Point mutations in an antibody Fv designed against a YopX domain protein

The target is a YopX protein domain-containing protein from Bacteroidota, modelled with this sequence: MTPRFKVDFNEWLEDDIVLFSQSDVRKDVYGNEHFLTEGLRIEICEIDYDEAGNRDDLWASGYVTVCNIPNFAYVKWCCKIDNKEVKHIGKAAY

The starting Fv, with VH and VL each numbered sequentially, is: VH: QVQLVESGGGVVQPGRSLRLSCAASGFTLSEKSMHWVRQAPGKGLEWVAVILSIGIPIYSVDSVKGRFTISRDNSKNTLFLQMNSLRAEDTAVYYCAKLRFRGRRGSYTLVWGQGTTVTVSS VL: QSVLTQPPSVSAAPGQKVTISCSGSSSNIGRNYVSWYQQLPGTAPKLLIYDNNKRASGIPDRFSGSKSGTSTTLGITGLQTGDEADYYCGTFDSSIFGFVFGGGTKLTVL

A model of the two together, with the target as the first chain:
């Protein structure tokens, strides 16, 4: 039910803020478009692979919020992550 | 498995241009911030340029500002570094890189290719 | 002129211990986890230590890392001639949103 979007967790700016979107519309991982507004509940994820080629998927829950980052004027929306917590899905990263 | 393969290096005269390519496989390049790192002969590693996952360049080291442009072609899963007005101090091995997030903010390690050599000399 | 400061060289005899220091600032080492890399002659750098003190896969326990404030240290015990290499500290720098490195330290095993 909660829409899930791909991000790059390396784009983590503050203790709990990840860059999310330049525009007011973004497709989720199922291909559905969503209009972004302050407070929208979302999940963010990153599909990645370890050095051996195994899946190392990551996810977090949070909400859409306006970025107020002077050096990143092109990015309008960020995700504020619940409890600064990111989880690995499935097998542990090795 | 993740692979990054740099190409396009060579020997060029000062003032000339060169375009480096980085073919990515094992992941979708447009979903990650991508980076160029270089190492001059006998010197350490230097971070050269960064492009965000959304396609916006956000960083280049001062010595290359206005001369180097990072870009990508998502349909070819390929990263580029356009190098104009080359100088002798640009001589280096150039590595394409991505960061691997280790599960906490601030916890990253570098994943890079084997590099391509650029030599700028008269 | 690396962002992080390392001694240019260190040396010790086989079997001995060496430490390599790395100094940074609040925007890099002070806020972010440190990694260490070994570069053998003619090769690309290899990850040794991540998350300040965790060894990468296949790295023996004679390699160790630590961090305090804005400084980090790589420790190598039981030195072997095969440990001769350049060693780099690296970490994310929040002020530039990019990765920064030390200038490297050449280890000589005498």
């Amino acid at each position: 039910m909660t829409p899930r979007f791909k991000v790059d967790f390396n784009e983590w700016l503050e203790d709990d803020i990840v860059l999310f979107s330049q525009s007011d519309v973004r497709k989720d991982v199922y291909g559905n478009e969503h209009f972004l507004t302050e407070g929208l509940r979302i999940e963010i994820c990153e599909i990645d692979y370890d050095e051996a080629g195994n899946r190392d998927d990551l996810w977090a829950s949070g909400y859409v919020t306006v970025c107020n980052i002077p050096n990143f004027a092109y990015v309008k929306w960020c995700c504020k992550i619940d409890n600064k917590e990111v989880k690995h899905i499935g097998k542990a990263a090795y | 498995q993740v692979q990054l393969v740099e190409s396009g290096g060579g020997v060029v005269q000062p003032g000339r241009s060169l375009r480096l390519s980085c073919a990515a496989s094992g992941f979708t390049l447009s979903e990650k911030s991508m980076h160029w790192v270089r190492q001059a002969p006998g010197k350490g590693l230097e971070w050269v340029a960064v492009i965000l996952s959304i396609g916006i360049p956000i960083y280049s080291v001062d010595s290359v500002k206005g001369r180097f442009t990072i870009s990508r072609d998502n349909s070819k899963n390929t990263l580029f570094l356009q190098m104009n007005s080359l100088r002798a101090e640009d001589t280096a091995v150039y590595y394409c890189a991505k960061l691997r997030f280790r599960g906490r903010r601030g916890s990253y390690t570098l994943v890079w290719g084997q590099g391509t050599t650029v030599t700028v000399s008269s | 002129q690396s962002v992080l400061t390392q001694p240019p060289s260190v040396s010790a005899a086989p079997g001995q211990k060496v430490t390599i220091s790395c100094s940074g600032s609040s925007s890099n080492i002070g806020r972010n986890y440190v990694s260490w890399y070994q570069q053998l002659p003619g090769t690309a750098p290899k990850l040794l230590i991540y998350d300040n003190n965790k060894r990468a896969s296949g790295i023996p326990d004679r390699f160790s890392g630590s961090k305090s404030g804005t400084s980090t240290t790589l420790g190598i015990t039981g030195l072997q001639t095969g440990d001769e290499a350049d060693y780099y500290c690296g970490t994310f720098d929040s002020s530039i949103f990019g990765f920064v490195f030390g200038g490297g330290t050449k280890l000589t095993v005498l």

All structures and binding effects described here are predictions rather than measurements, and they may be mistaken.

The first mutant, VH S53D, is predicted to bind worse than the starting design, which remains the parent. In CDR-H2, the serine hydrogen-bonds to target E11 through both its backbone and its hydroxyl. Aspartate loses these bonds and lies against target D8, with its negative charge close to E11. Replacing a hydrogen-bond donor with a group that repels its acidic neighbours is the likely cost.

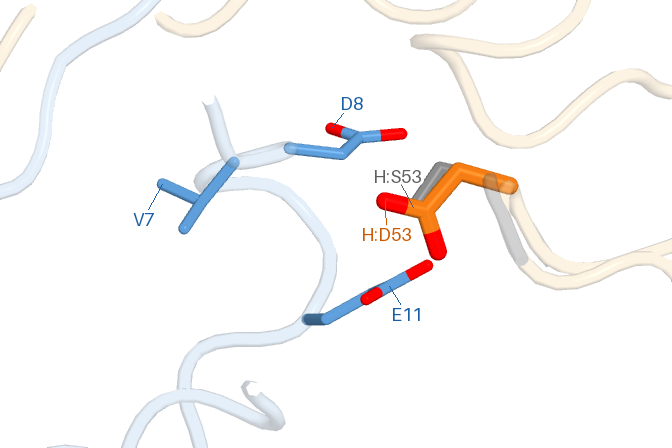
VH S53D beside target V7, D8 and E11, with the old side chain in gray, the new one in orange and target residues in blue. Dashes in these pictures mark polar contacts in a single prediction; only those that persist from model to model count as bonds in the text.

One position earlier, VH L52E also gives worse predicted binding. Leucine rests against target E11, L19 and F72, whereas glutamate gives up this packing and brings its own negative charge near E11. VH I58 loses touch with target F72 as well. The mutation probably suffers from both lost nonpolar contact and added repulsion.

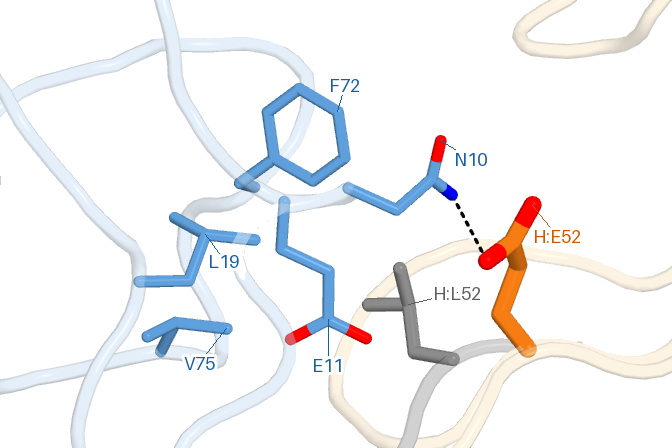
VH L52E among target N10, E11, L19, F72 and V75.

The CDR-H1 mutant VH S33F is predicted to bind far worse. The parent's serine hydrogen-bonds to target D8 through backbone and side chain while fitting against E11. The mutant cannot be placed reliably on the target, so its contacts are unknown. A plausible reading is that a bulky ring with no hydroxyl can neither fit this site nor satisfy the target's aspartate.

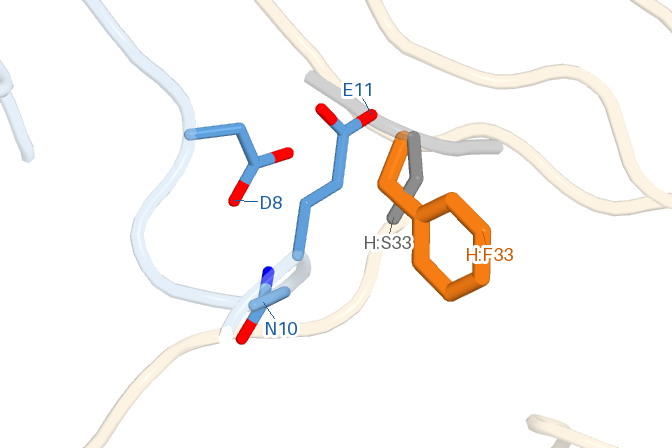
VH S33F with target D8, N10 and E11.

With VH I54V, the Fv is predicted to bind better, and this mutant becomes the parent. Isoleucine only grazes target Q22 and V75. Valine, one carbon smaller, settles against Q22 and forms a backbone hydrogen bond with it. Nearby, VH I56 gains contact with target F72, although VH L52 leaves target L19. In this parent, the smaller side chain may let CDR-H2 seat more comfortably.

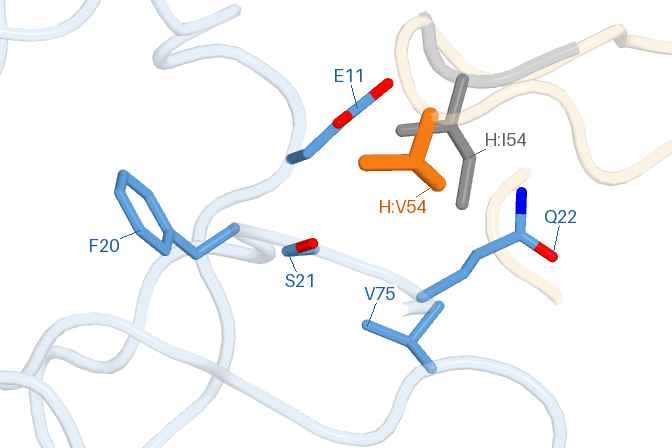
VH I54V near target E11, F20, S21, Q22 and V75.

Against the new parent, VH S53G is predicted to bind far worse. Glycine keeps the backbone hydrogen bond to target E11 but cannot supply the side-chain bond. VH S33 picks up a bond to that glutamate, while VH I56 and I58 both lose target F72. Taken with the aspartate mutant, this suggests that the serine hydroxyl matters. Glycine's flexibility may also loosen the loop.

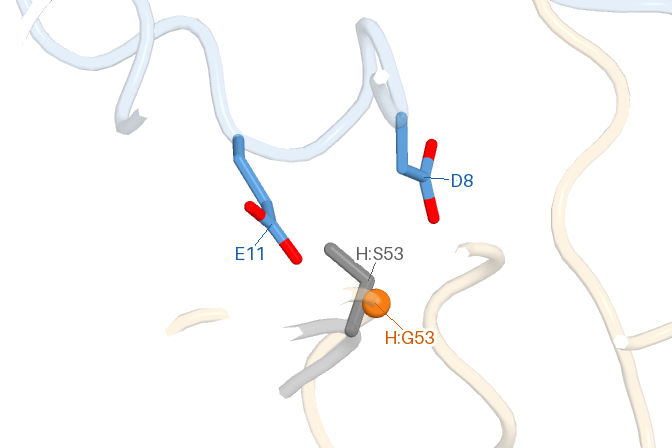
VH S53G beside target D8 and E11.

VH I58W makes predicted binding worse. Isoleucine lies against the ring of target F72, but the larger tryptophan meets the polar N71 instead, and VH I56 also loses target F72. New contacts from VH V54 to target L19 and F20 do not appear to compensate. The aliphatic side chain seems better shaped to cover this aromatic patch.

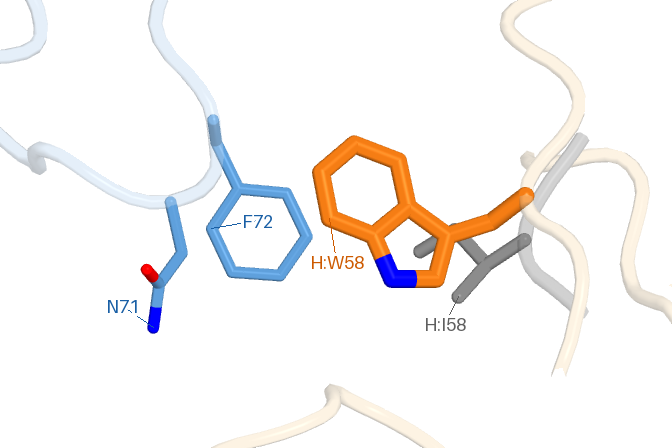
VH I58W with target N71 and F72.

In CDR-L2, VL S57H leaves predicted binding about the same and is not kept. The serine only brushes target E51, and histidine finds no lasting partner. VH I56 loses its contact with target F72 without evident penalty. Such tolerance is typical of a position at the rim of an interface.

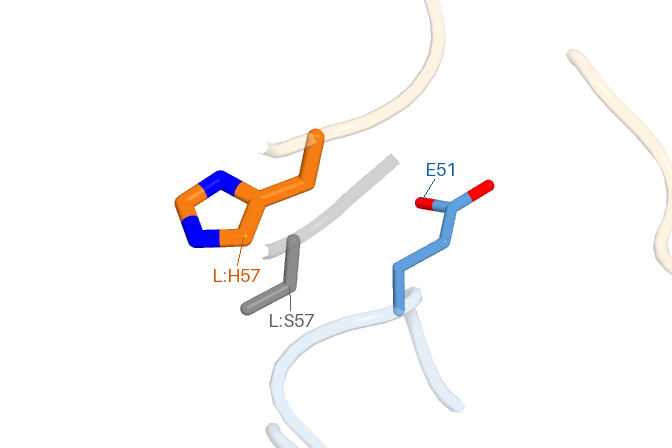
VL S57H near target E51.

The mutant VH T109I is predicted to bind better and becomes the parent, now carrying VH I54V and T109I. Neither side chain at this CDR-H3 position makes a persistent contact with the target, so direct contacts do not explain the gain. Elsewhere, VH V2 reaches target Y49, VH V54 shifts its packing from target Q22 to L19 and F20, and VH L52 and I56 leave target F72. An indirect effect on loop position is possible.

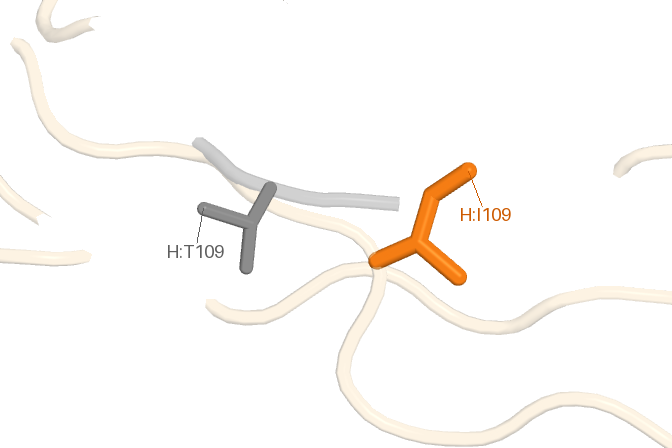
VH T109I, with no target residue near enough to be drawn.

Predicted binding is far worse for VH L52N. In the current parent, leucine leans on target E11. Asparagine trades that contact for a hydrogen bond to target Y74, while VH V54 loses target L19 and VH V2 and G26 lose target Y49. Because asparagine is uncharged, repulsion cannot be the whole story at this position. Leucine's shape and nonpolar bulk probably help seat the surrounding interface.

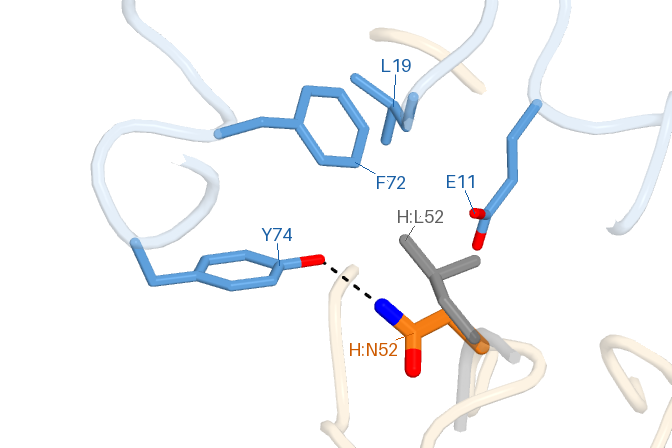
VH L52N among target E11, L19, F72 and Y74.

The CDR-H3 mutant VH R100K is predicted to bind better. Arginine lies along target Y49 and D50, hydrogen-bonds to the Y49 backbone and forms a salt bridge with D56. Lysine fits against target D48, Y49 and D56, pairing with both aspartates and bonding to the D56 backbone. Some contacts elsewhere disappear, including a backbone bond from VH F101 to target D48. Since the charge is unchanged, the likely advantage is geometric, with lysine's compact amino group sitting more easily between the carboxylates. The mutation joins VH I54V and T109I in the parent.

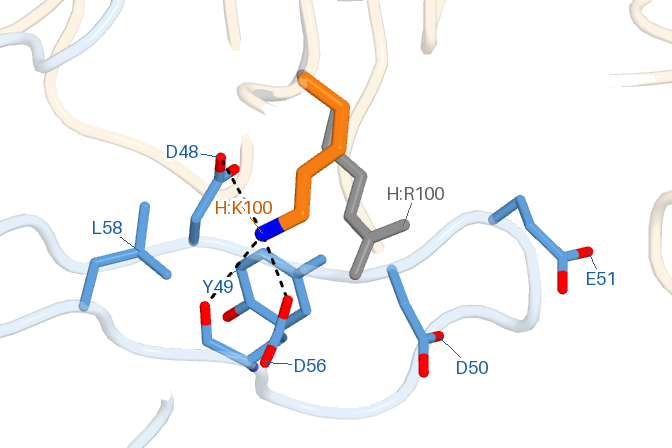
VH R100K with target D48, Y49, D50, E51, D56 and L58.

VH S107T is predicted to bind about as well as this parent, so serine stays. Both residues hydrogen-bond to target N10. Threonine adds some packing there, while VH L99 loses its own contact with that asparagine. The site appears to accept an extra methyl group when the hydroxyl is preserved.

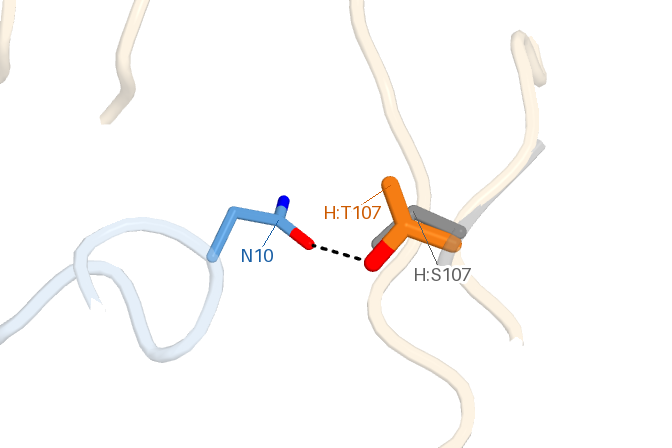
VH S107T beside target N10.

The CDR-L1 mutation VL R31L makes little difference to predicted binding and is not carried forward. Arginine has only a glancing contact with target E14, and leucine has no regular partner at all. Opposite charges that meet so loosely probably contribute little, which would explain why the positive charge is dispensable.

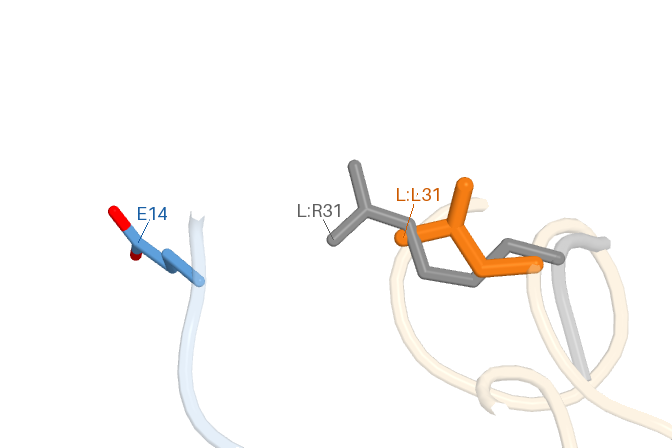
VL R31L near target E14.

For VH L110F, the prediction is far worse binding. Leucine touches target E51, whereas phenylalanine holds no consistent contact. The changes extend to other residues: VH K32 and K100 both lose their salt bridges to target D48, and VH K100 loses its bond to the target D56 backbone. The larger ring may displace CDR-H3 enough to disrupt this charged network.

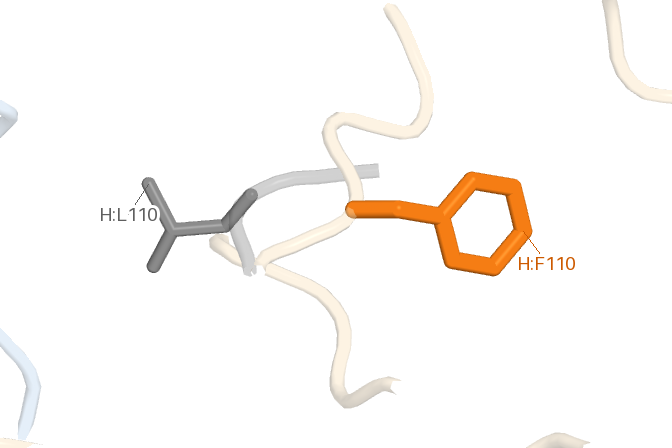
VH L110F, with the old binder laid onto the new pose and no target residue near enough to be drawn.

The mutant VH F101Q is predicted to bind worse. Phenylalanine nestles among target F9, N10, W12, L58 and V86, a largely hydrophobic cluster. Glutamine still reaches F9, N10 and L58 and adds a hydrogen bond to the F9 backbone, but it loses W12 and V86. The new bond apparently cannot replace the broad nonpolar surface that the ring buries.

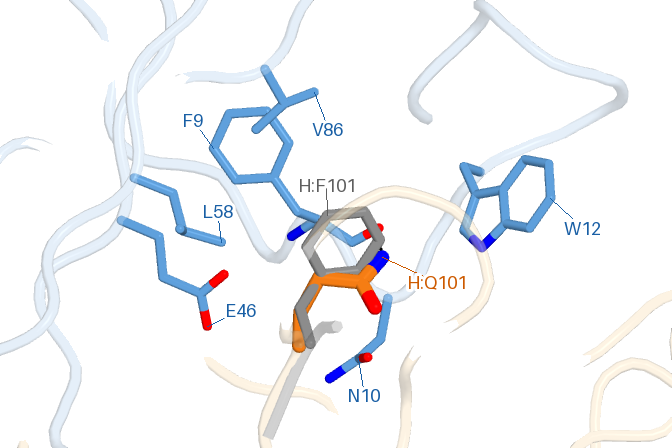
VH F101Q among target F9, N10, W12, E46, L58 and V86.

VH V54I, which restores the starting residue, leaves predicted binding essentially unchanged, and valine is retained. Valine contacts target L19 and F20, isoleucine contacts L19 and V75, and both now make the backbone hydrogen bond to Q22. Isoleucine lacked that bond in the starting design, which may be why valine had the advantage there. The value of a mutation can depend on the rest of the parent.

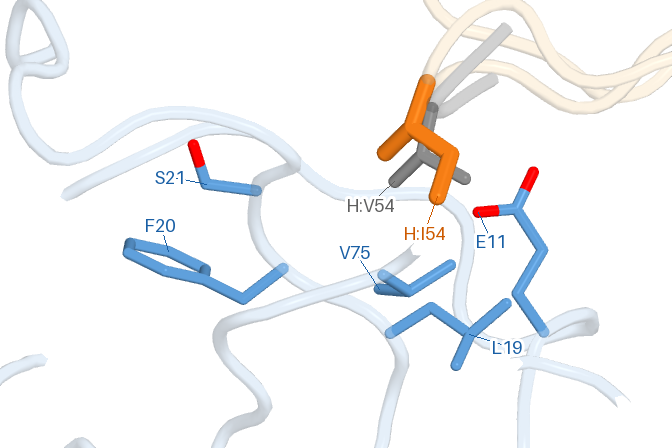
VH V54I near target E11, L19, F20, S21 and V75.

No appreciable change in binding is predicted for VH R102Q, and the parent stands. Arginine merely skims target D56 and H88. The glutamine mutant makes a backbone hydrogen bond to H88, and VL R31 gains a salt bridge with target E14. Even near an acidic patch, a positive charge seems to add little unless it is firmly paired.

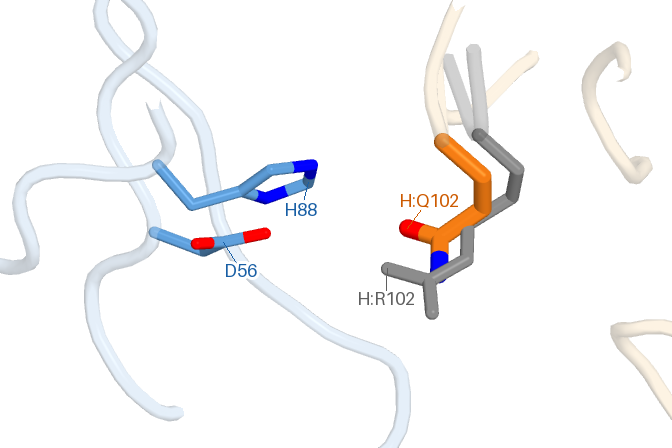
VH R102Q with target D56 and H88.

VH S107L is predicted to bind worse than the parent. Leucine still touches target N10 but cannot make serine's hydrogen bond. VH L99 and VL F97 also lose target N10, and the latter loses target L19 too. Given that threonine is tolerated, the position seems to favor a small side chain bearing a hydroxyl, although lost bonding and added bulk cannot be separated here.

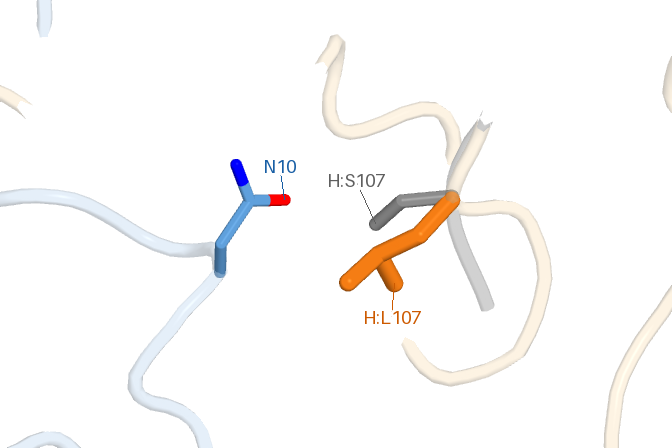
VH S107L beside target N10.

Shortening the side chain with VH L52V leads to worse predicted binding, so leucine remains. Valine keeps the contact with target E11 and even adds L19, so its own contacts do not explain the result. The cost may lie elsewhere, as VH I56 loses target Q22 and V75 and VL F97 loses target N10. With glutamate, asparagine and valine all disfavored, leucine's particular shape seems to matter along with its hydrophobicity.

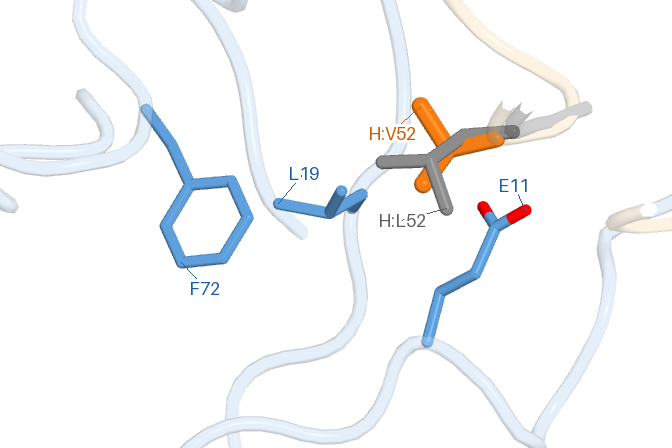
VH L52V with target E11, L19 and F72.

The best design of the series carries VH I54V, R100K and T109I. It has a confidently modelled interface and is predicted to bind far better than the starting Fv. Its sequence is: VH: QVQLVESGGGVVQPGRSLRLSCAASGFTLSEKSMHWVRQAPGKGLEWVAVILSVGIPIYSVDSVKGRFTISRDNSKNTLFLQMNSLRAEDTAVYYCAKLKFRGRRGSYILVWGQGTTVTVSS VL: QSVLTQPPSVSAAPGQKVTISCSGSSSNIGRNYVSWYQQLPGTAPKLLIYDNNKRASGIPDRFSGSKSGTSTTLGITGLQTGDEADYYCGTFDSSIFGFVFGGGTKLTVL

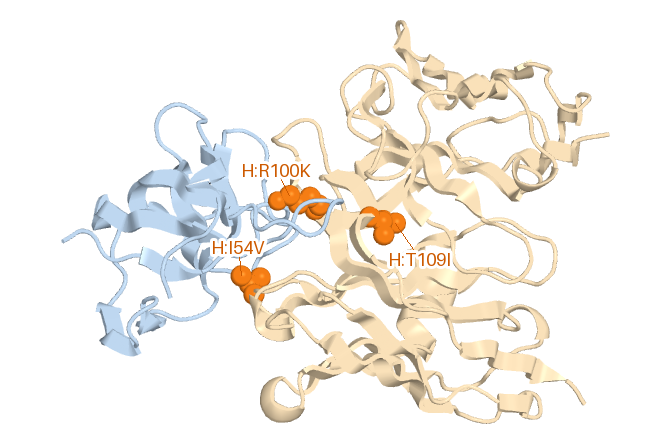
The whole final complex, with the target in pale blue, the binder in pale orange and side chains that differ from the start as orange spheres.

The predictions favor a binder that meets this acidic target with well-placed positive charges and small hydrogen-bond donors. Lysines at VH 32, 98 and 100 engage the patch formed by target E46, D48 and D56, with lysine preferred to arginine at VH 100, while VH E31 pairs with target K6. Serines at VH 33 and 53 bond to target D8 and E11, and either serine or threonine at VH 107 serves target N10.

The favored nonpolar side chains are specific in shape: phenylalanine at VH 101 for the cluster of target F9, W12, L58 and V86, leucine at VH 52 and 110, and isoleucine at VH 58 against target F72. VL F97 covers target L13, L19 and F72, although no mutant tests it. Isoleucine is preferred to threonine at VH 109, apparently indirectly, and in the best design VH 54 accepts valine or isoleucine. VH 102, VL 31 and VL 57 tolerate the mutations tried.

The predictions argue against acidic residues near target E11, loss of the hydroxyl at VH 53, polar replacements at VH 52 or 101, and much bulkier side chains at VH 33, 58, 107 or 110.